A helical lysine stood out on the target, an Rrf2 family transcriptional regulator from a Gemmatimonadota bacterium, because the starting antibody Fv engaged both its charged tip and its backbone. Nothing here was measured: the structures were modelled, and each outcome came from comparing predicted interfaces.

Target: MILSRACNYGLQAVLHLARHDGRPLLCKEISQALNIPQHFLAKILQDLSRRSLLQSFKGRGGGFKLARSADKIKLLDVVETIEGAEFDAGCVLGLRECSDEEACPVHHQWKQIRAQILNMLSEKSVKGLLEDTASQCLLALAEVKN

Starting design: VH: EVQLVESGGGLIQPGGSLRLSCAASGFTSSLYIMSWVRQAPGKGLEWVSVIWYDGKTNYADSVKGRFTISRDNSKNTLYLQMSSLRAEDTAVYYCARLGPLGRGYWGQGTMVTVSS VL: DIQMTQSPFTLSASVGDRVTITCRASQSDEINVNWYQQKPGKAPKLLIYADRILESGVPSRFSGSESGTDFTLTISSLQPEDFATYYCQQSDIVPYTFGQGTKVEIK

Here is the predicted structure of the unmutated complex.
């Protein structure tokens, strides 16, 4: 996968919360709905809350919900929160640190693909993804076991 | 440390051409959407141009057809090629990490004066 | 195009005052408003992004809020170093746009 498992789970969680824009959902509830290990999901939700993409509520009736309107959250916000701002700077083959000066065999092709992915992630919002048929694909991925 | 350092400003006659440079350090500029922003003396900020991850570009209407944004990733440097310069292009020109995520690191600016 | 209309253009206040600057955007959908501080001869400095998120290292006396198409920057207790010009800005929809600026002057 081009995105890490953590990033995939983070995107699924954000989409799930966007579809259930009512009460906050507990980590346990999200974990069960998406078949994501609860401990792994808990770390992802904490990171997203720290970056103000989610709002957390403590106590009875607590949990998580979106901190900002789904149309204001870009997909790249979620990806950068989980992966860091320079998440794809390394070699896609994993051979060594790649640069334009010390390129691996597929470095330039990967750079073009990466740029298109980043453009899409920076332009597409969570709300936009929910309204697209592509969101059905992401929901299907949520059925994949660990 | 993140730094953006602009250079290449100066005095130019109307109709002339000038290339501005912005050297980035402390980060890989091709991993960010980069913009030029200008400020005429005593005036507010005006966005000029943006270059996207894949090299796609957009321009303010006031500079379309006259200015070209580009970058050289091997030098970690952003450029603004300006041509057919007019008096109203007189401004301090800033380079910035400025795009959809609003990650505003700015250089110190370089002054361009268009006068006979 | 997204219009960003800032008010007031000039504001006089004393140290310790609560200062509020308003920016009206021509739409609120799909945009996030950022706030910048600029001192004479210096580059703009980001204070607030995504309407109300405080940039790292910015004092907590600065805050942002939004209601519909109205966005505000508040300084809870004005300090001498807050004497500057402030801009609201969006960079979600090309062309990227700034408000006209608000110059905060100390009485």
């Amino acid at each position: 996968m081009i995105l890490s498992r953590a990033c995939n789970y983070g995107l699924q969680a954000v989409l799930h919360l966007a579809r259930h824009d009512g009460r906050p959902l507990l980590c346990k509830e999200i974990s069960q709905a998406l078949n994501i290990p609860q401990h792994f999901l808990a770390k992802i939700l904490q990171d997203l809350s720290r970056r103000s993409l989610l709002q957390s509520f403590k106590g009875r009736g607590g949990g998580f919900k979106l901190a900002r309107s789904a149309d204001k959250i870009k997909l790249l916000d979620v990806v950068e929160t989980i992966e860091g701002a320079e998440f794809d700077a390394g070699c896609v083959l994993g051979l060594r640190e790649c640069s334009d000066e010390e390129a691996c065999p597929v470095h330039h092709q990967w750079k073009q693909i990466r740029a298109q992915i980043l453009n899409m992630l920076s332009e597409k919002s969570v709300k936009g993804l929910l309204e697209d048929t592509a969101s059905q694909c992401l929901l299907a991925l949520a059925e994949v076991k660990n | 440390e993140v730094q953006l350092v602009e250079s290449g400003g100066g005095l130019i006659q109307p109709g002339g051409s000038l290339r501005l440079s912005c050297a980035a350090s402390g980060f890989t500029s091709s991993l960010y959407i980069m913009s030029w922003v200008r400020q005429a003396p005593g005036k507010g900020l005006e966005w000029v141009s943006v270059i996207w991850y894949d090299g796609k570009t957009n321009y303010a209407d006031s500079v379309k057809g006259r200015f070209t944004i580009s970058r050289d990733n091997s030098k970690n440097t952003l450029y603004l090629q300006m041509s057919s310069l007019r008096a109203e292009d007189t401004a301090v020109y800033y380079c910035a990490r400025l795009g959809p995520l609003g990650r505003g690191y700015w250089g110190q600016g370089t002054m361009v004066t268009v006068s006979s | 195009d997204i219009q960003m209309t800032q008010s007031p253009f000039t504001l006089s206040a004393s140290v310790g005052d609560r200062v509020t600057i308003t920016c009206r955007a021509s739409q609120s959908d799909e945009i996030n408003v950022n706030w910048y501080q600029q001192k004479p001869g210096k580059a703009p400095k980001l204070l607030i992004y995504a309407d109300r998120i405080l940039e790292s290292g910015v004092p907590s006396r600065f805050s942002g809020s939004e209601s519909g198409t109205d966005f505000t920057l508040t300084i809870s207790s004005l300090q001498p170093e807050d004497f500057a010009t402030y801009y609201c800005q969006q960079s979600d929809i090309v062309p990227y746009t700034f408000g006209q600026g608000t110059k905060v002057e100390i009485k």

That lysine was Lys72. Antibody residues are marked HC or LC, for heavy or light chain, and numbered sequentially along each chain; unmarked residues are the target's.

## Step 1: LC Asp29

The run began with leucine in place of LC Asp29, a CDR-L1 residue lying near the like-charged Asp71. Predicted affinity was far lower. The model could not place the variant reliably, and the contacts do not explain why removing an apparent repulsion cost so much.

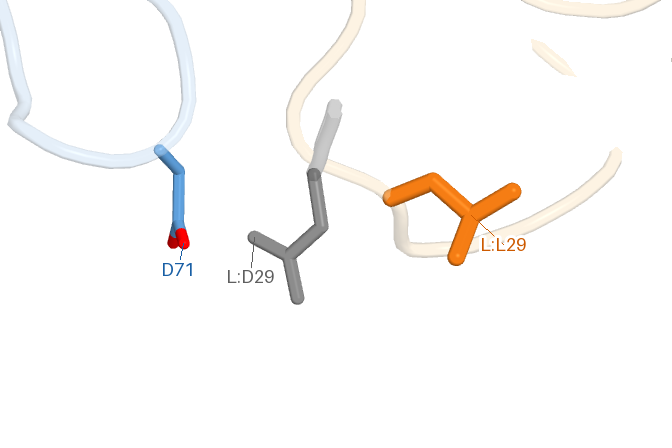
Leucine in place of LC Asp29 near Asp71, with the old side chain gray, the new one orange and the target's residues blue. The close-ups each come from a single predicted structure, whose polar contacts are dashed; the text goes by what most predictions agree on, which may be fewer bonds.

## Step 2: LC Arg52

Threonine went in place of LC Arg52, which only grazed Ala67 from CDR-L2. Computed binding went down sharply. No dependable complex emerged, a result that so slight a contact cannot account for.

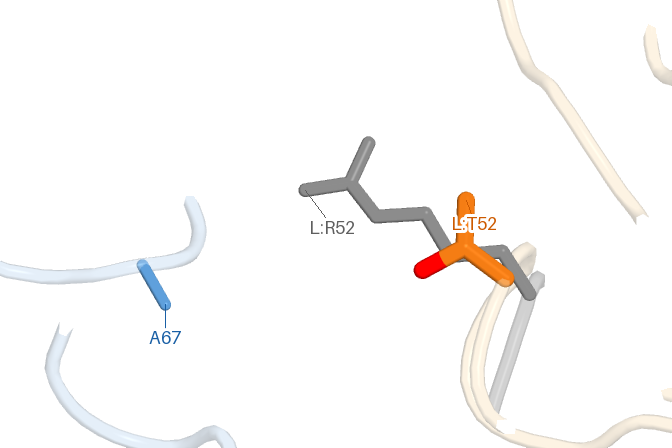
Threonine in place of LC Arg52, with Ala67.

## Step 3: HC Tyr53

This step put glutamine in place of HC Tyr53 in CDR-H2. The ring lay against Leu76, Ala115, Leu118 and Asn119, and the backbone hydrogen-bonded to Asn119. Predicted affinity was much lower, with the binding mode uncertain. A flexible polar chain probably suited this largely hydrophobic patch less than a rigid ring.

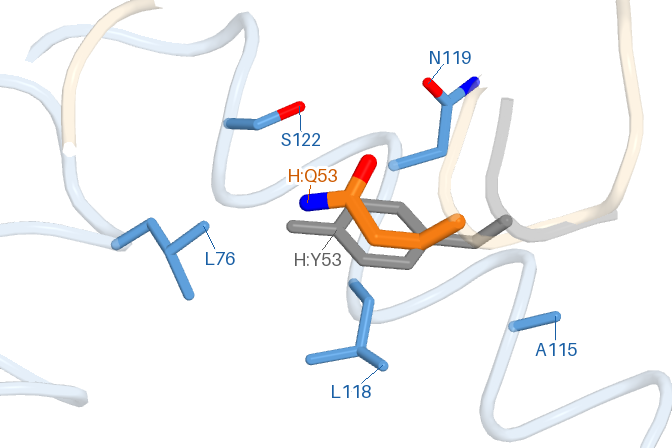
Glutamine in place of HC Tyr53, with Leu76, Ala115, Leu118 and Asn119.

## Step 4: LC Asn32

Glutamine was tried in place of LC Asn32, which hydrogen-bonded from CDR-L1 to Arg68 and the Lys72 backbone. Down went computed binding, by a wide margin, and the model found no convincing placement. The amide was retained, so the extra methylene may have carried it past its partners.

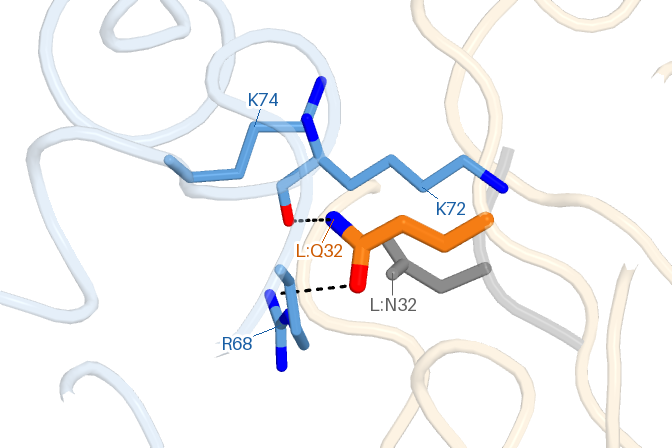
Glutamine in place of LC Asn32, with Arg68, Lys72 and Lys74.

## Step 5: HC Trp52

The change was tyrosine in place of HC Trp52, whose indole rested on Asn119 and Glu123 from CDR-H2. Predicted affinity was higher, and this became the working design. The tyrosine merely brushed Asn119, but neighbouring HC Tyr53 gained contact with Ser122. Perhaps the smaller ring let the loop settle better against the helix.

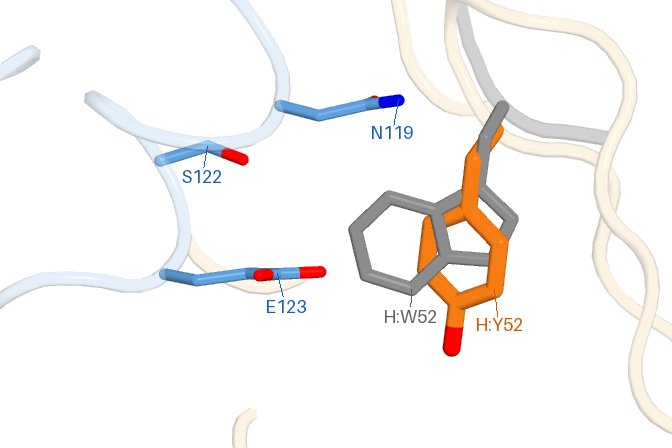
Tyrosine in place of HC Trp52, with Asn119, Ser122 and Glu123.

## Step 6: HC Thr28, HC Ile33 and LC Glu30

Serine in place of HC Thr28 came with leucine in place of HC Ile33 and tyrosine in place of LC Glu30. The threonine and glutamate had hydrogen-bonded through their backbones to Glu86 and Asp71, respectively, while the isoleucine skimmed Ser122. Computed binding fell steeply against the working design. The complex was unresolved, and no single change could be blamed.

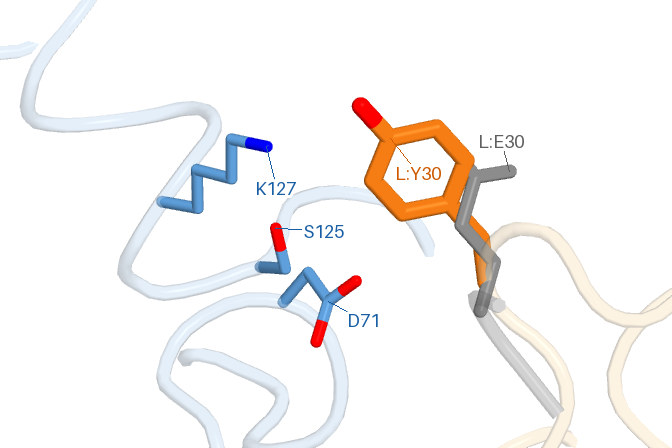
Tyrosine in place of LC Glu30, with Asp71, Ser125 and Lys127.

## Step 7: HC Thr28, LC Asn32 and LC Ala50

Arginine went in place of both HC Thr28 and LC Asn32, and aspartate in place of LC Ala50. The old residues had met Glu86, the Arg68 and Lys72 pair, and Arg68, respectively. Far lower predicted affinity followed, without a trustworthy structure. A long cation at LC 32 may have been unwelcome among basic residues, though its effect was not isolated.

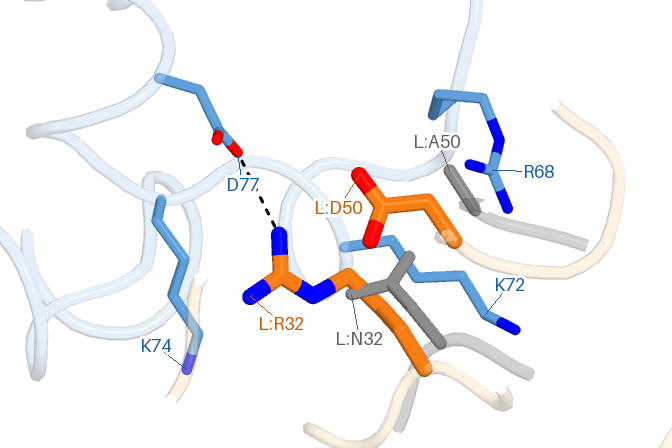
Arginine in place of LC Asn32 and aspartate in place of LC Ala50, with Arg68, Lys72, Lys74 and Asp77.

## Step 8: HC Phe27, HC Tyr32 and HC Leu101

This step combined glutamate in place of HC Phe27, arginine in place of HC Tyr32 and valine in place of HC Leu101. In CDR-H1, the phenylalanine grazed Glu86 and the tyrosine leaned on it; the CDR-H3 leucine contacted Lys74, Leu76, Asp77 and Ser122. Computed binding went down heavily, leaving the orientation in doubt. Added charge near Glu86 or a shortened CDR-H3 side chain could have contributed.

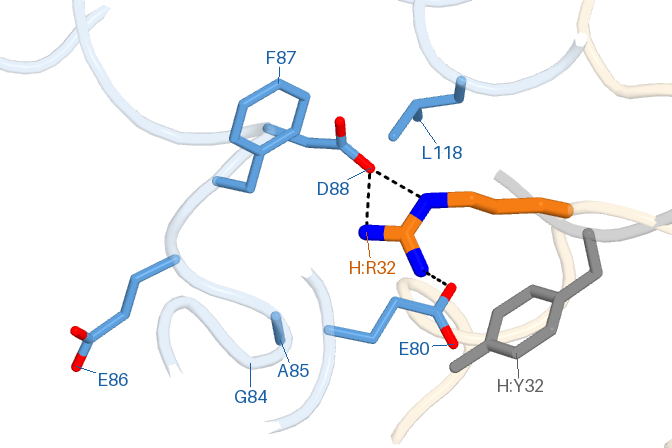
Arginine in place of HC Tyr32, with Glu80, Glu86, Phe87 and Asp88.

## Step 9: HC Tyr53

Leucine was tried in place of HC Tyr53, which now touched Ala115, Leu118, Asn119 and Ser122 and kept its backbone bond to Asn119. Predicted affinity came out much lower, with no settled placement. Hydrophobicity alone seemed insufficient, so shape or rigidity probably mattered.

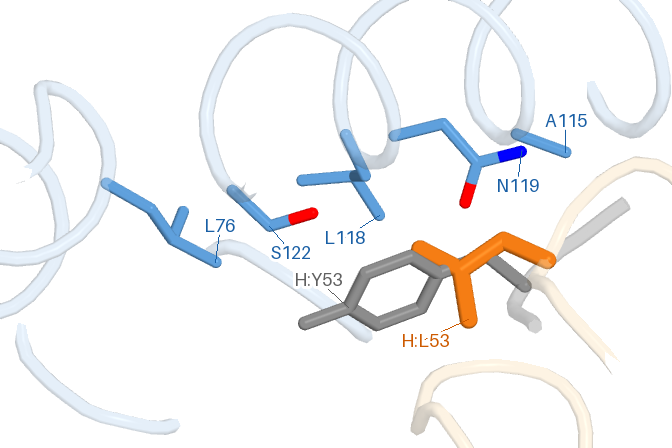
Leucine in place of HC Tyr53, with Ala115, Leu118, Asn119 and Ser122.

## Step 10: HC Thr28

Here tyrosine stood in place of HC Thr28, whose backbone hydrogen-bonded to Glu86 from CDR-H1. Computed binding went down. The bond gave way to a glancing contact, and HC Tyr53 lost Ser122, suggesting that the bulky ring nudged the heavy chain out of position.

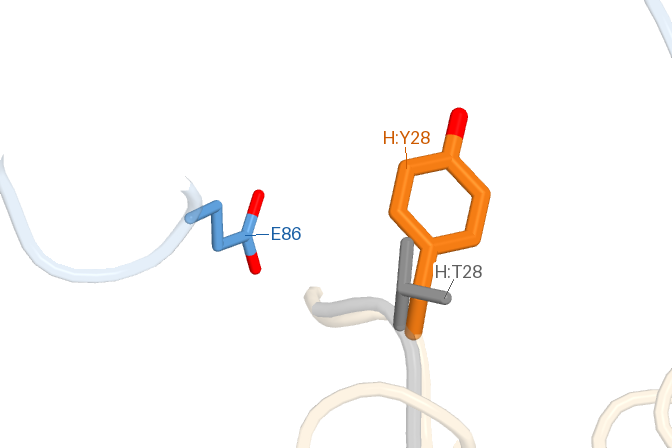
Tyrosine in place of HC Thr28, with Glu86.

## Step 11: LC Asn32

Tyrosine went in place of LC Asn32, still bonded to Arg68 and the Lys72 backbone. The variant had far lower predicted affinity and could not be positioned with confidence. Every replacement tried here was larger than asparagine, which suggested a tight space needing a short polar group.

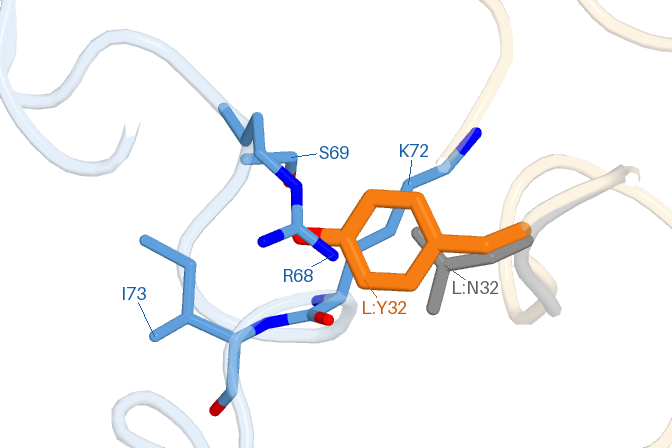
Tyrosine in place of LC Asn32, laid onto the earlier design's pose, with Arg68, Ser69, Lys72 and Ile73.

## Step 12: HC Tyr32

Arginine in place of HC Tyr32, the ring lying on Glu86, was now tested alone. Computed binding went up, and the change joined HC Tyr52 in the working design.

The arginine formed salt bridges with Glu80 and Asp88 and hydrogen-bonded to the Ala85 backbone. HC Tyr53 traded Ser122 for Leu76, HC Asp54 reached Gln116, HC Pro100 reached Ser122, and HC Leu31 left Glu86. A long cation likely suited this acidic patch, so the loss in step 8 probably involved the accompanying changes.

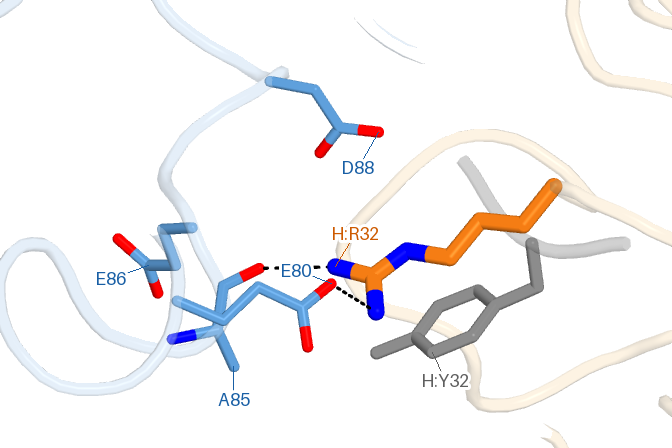
Arginine in place of HC Tyr32, with Glu80, Ala85, Glu86 and Asp88.

## Step 13: HC Tyr53, HC Pro100 and LC Arg52

Proline in place of HC Tyr53 came with valine in place of HC Pro100 and asparagine in place of LC Arg52. The tyrosine had covered Leu76, Ala115, Leu118 and Asn119, the CDR-H3 proline had touched Ser122, and the arginine had no consistent partner. Predicted affinity was higher, and all three were carried forward.

The antibody shifted on the target. HC Pro53 sat on Leu118, HC Val100 lay against Arg51, Asp77 and Glu80, and LC Asn52 grazed Arg68. HC Leu31 gained Phe87 and Leu118, and HC Arg32 also met Phe87, while HC Leu101 left Lys74 and Leu76 and HC Asp54 left Gln116. The new hydrophobic contacts may have outweighed those lost, but no one change could take the credit.

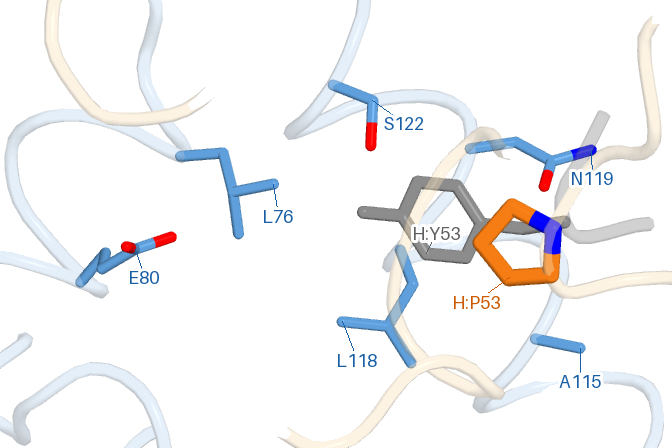
Proline in place of HC Tyr53, with Leu76, Ala115, Leu118 and Asn119.

## Step 14: HC Pro53

Serine was put in place of HC Pro53, which rested on Leu118. Computed binding dropped a long way, and the modelled complex became unreliable. Serine probably lacked both the nonpolar surface and the constraint of proline. Only ring-bearing residues had served here, although this did not show that proline caused the preceding gain.

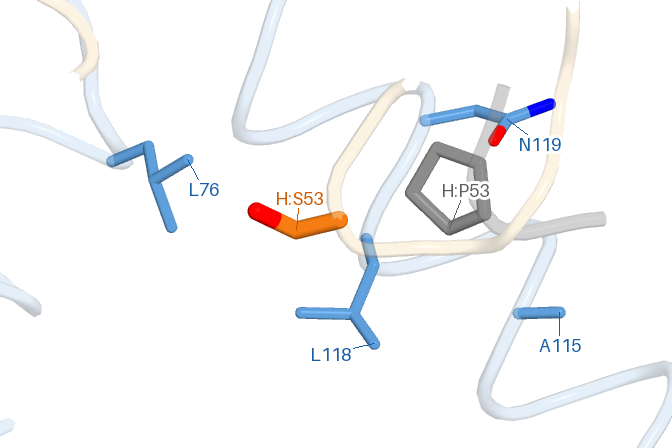
Serine in place of HC Pro53, laid onto the earlier design's pose, with Leu76, Ala115, Leu118 and Asn119.

## What the target wants

The design from step 13 was best overall, with a confidently modelled interface and far higher predicted affinity than the start. It carried HC Arg32, HC Tyr52, HC Pro53, HC Val100 and LC Asn52.

Final design: VH: EVQLVESGGGLIQPGGSLRLSCAASGFTSSLRIMSWVRQAPGKGLEWVSVIYPDGKTNYADSVKGRFTISRDNSKNTLYLQMSSLRAEDTAVYYCARLGVLGRGYWGQGTMVTVSS VL: DIQMTQSPFTLSASVGDRVTITCRASQSDEINVNWYQQKPGKAPKLLIYADNILESGVPSRFSGSESGTDFTLTISSLQPEDFATYYCQQSDIVPYTFGQGTKVEIK

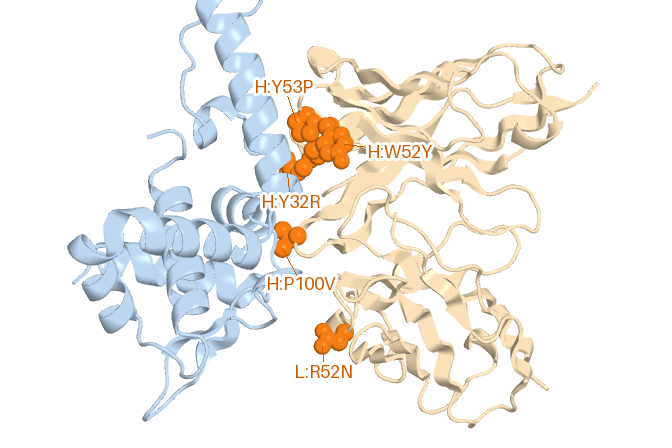
The whole final complex, with the target pale blue, the binder pale orange and side chains that differ from the start as orange spheres.

The predictions favored arginine at HC 32, pairing with Glu80 alongside HC Arg97, and tyrosine at HC 52, which ended up hydrogen-bonded to Glu123. They favored a ring at HC 53 against Leu118, flanked by HC Leu31 on Phe87 and HC Asp54 bonding to Asn119. In CDR-H3 the best model used aliphatic side chains, with HC Val100 by Arg51 and HC Leu101 against Ser52, Leu53, Arg68 and Ile73.

Lys72 anchored the light chain, its charge met by LC Asp51 and framework LC Glu66, and its backbone by the short amide of LC Asn32. LC Asp92 held Lys74.

The predictions argued against larger residues at LC 32, glutamine, leucine or serine at HC 53, and tyrosine at HC 28. They also disfavored leucine at LC 29 and threonine at LC 52, so an unfavorable-looking or marginal contact did not make a position safe to change.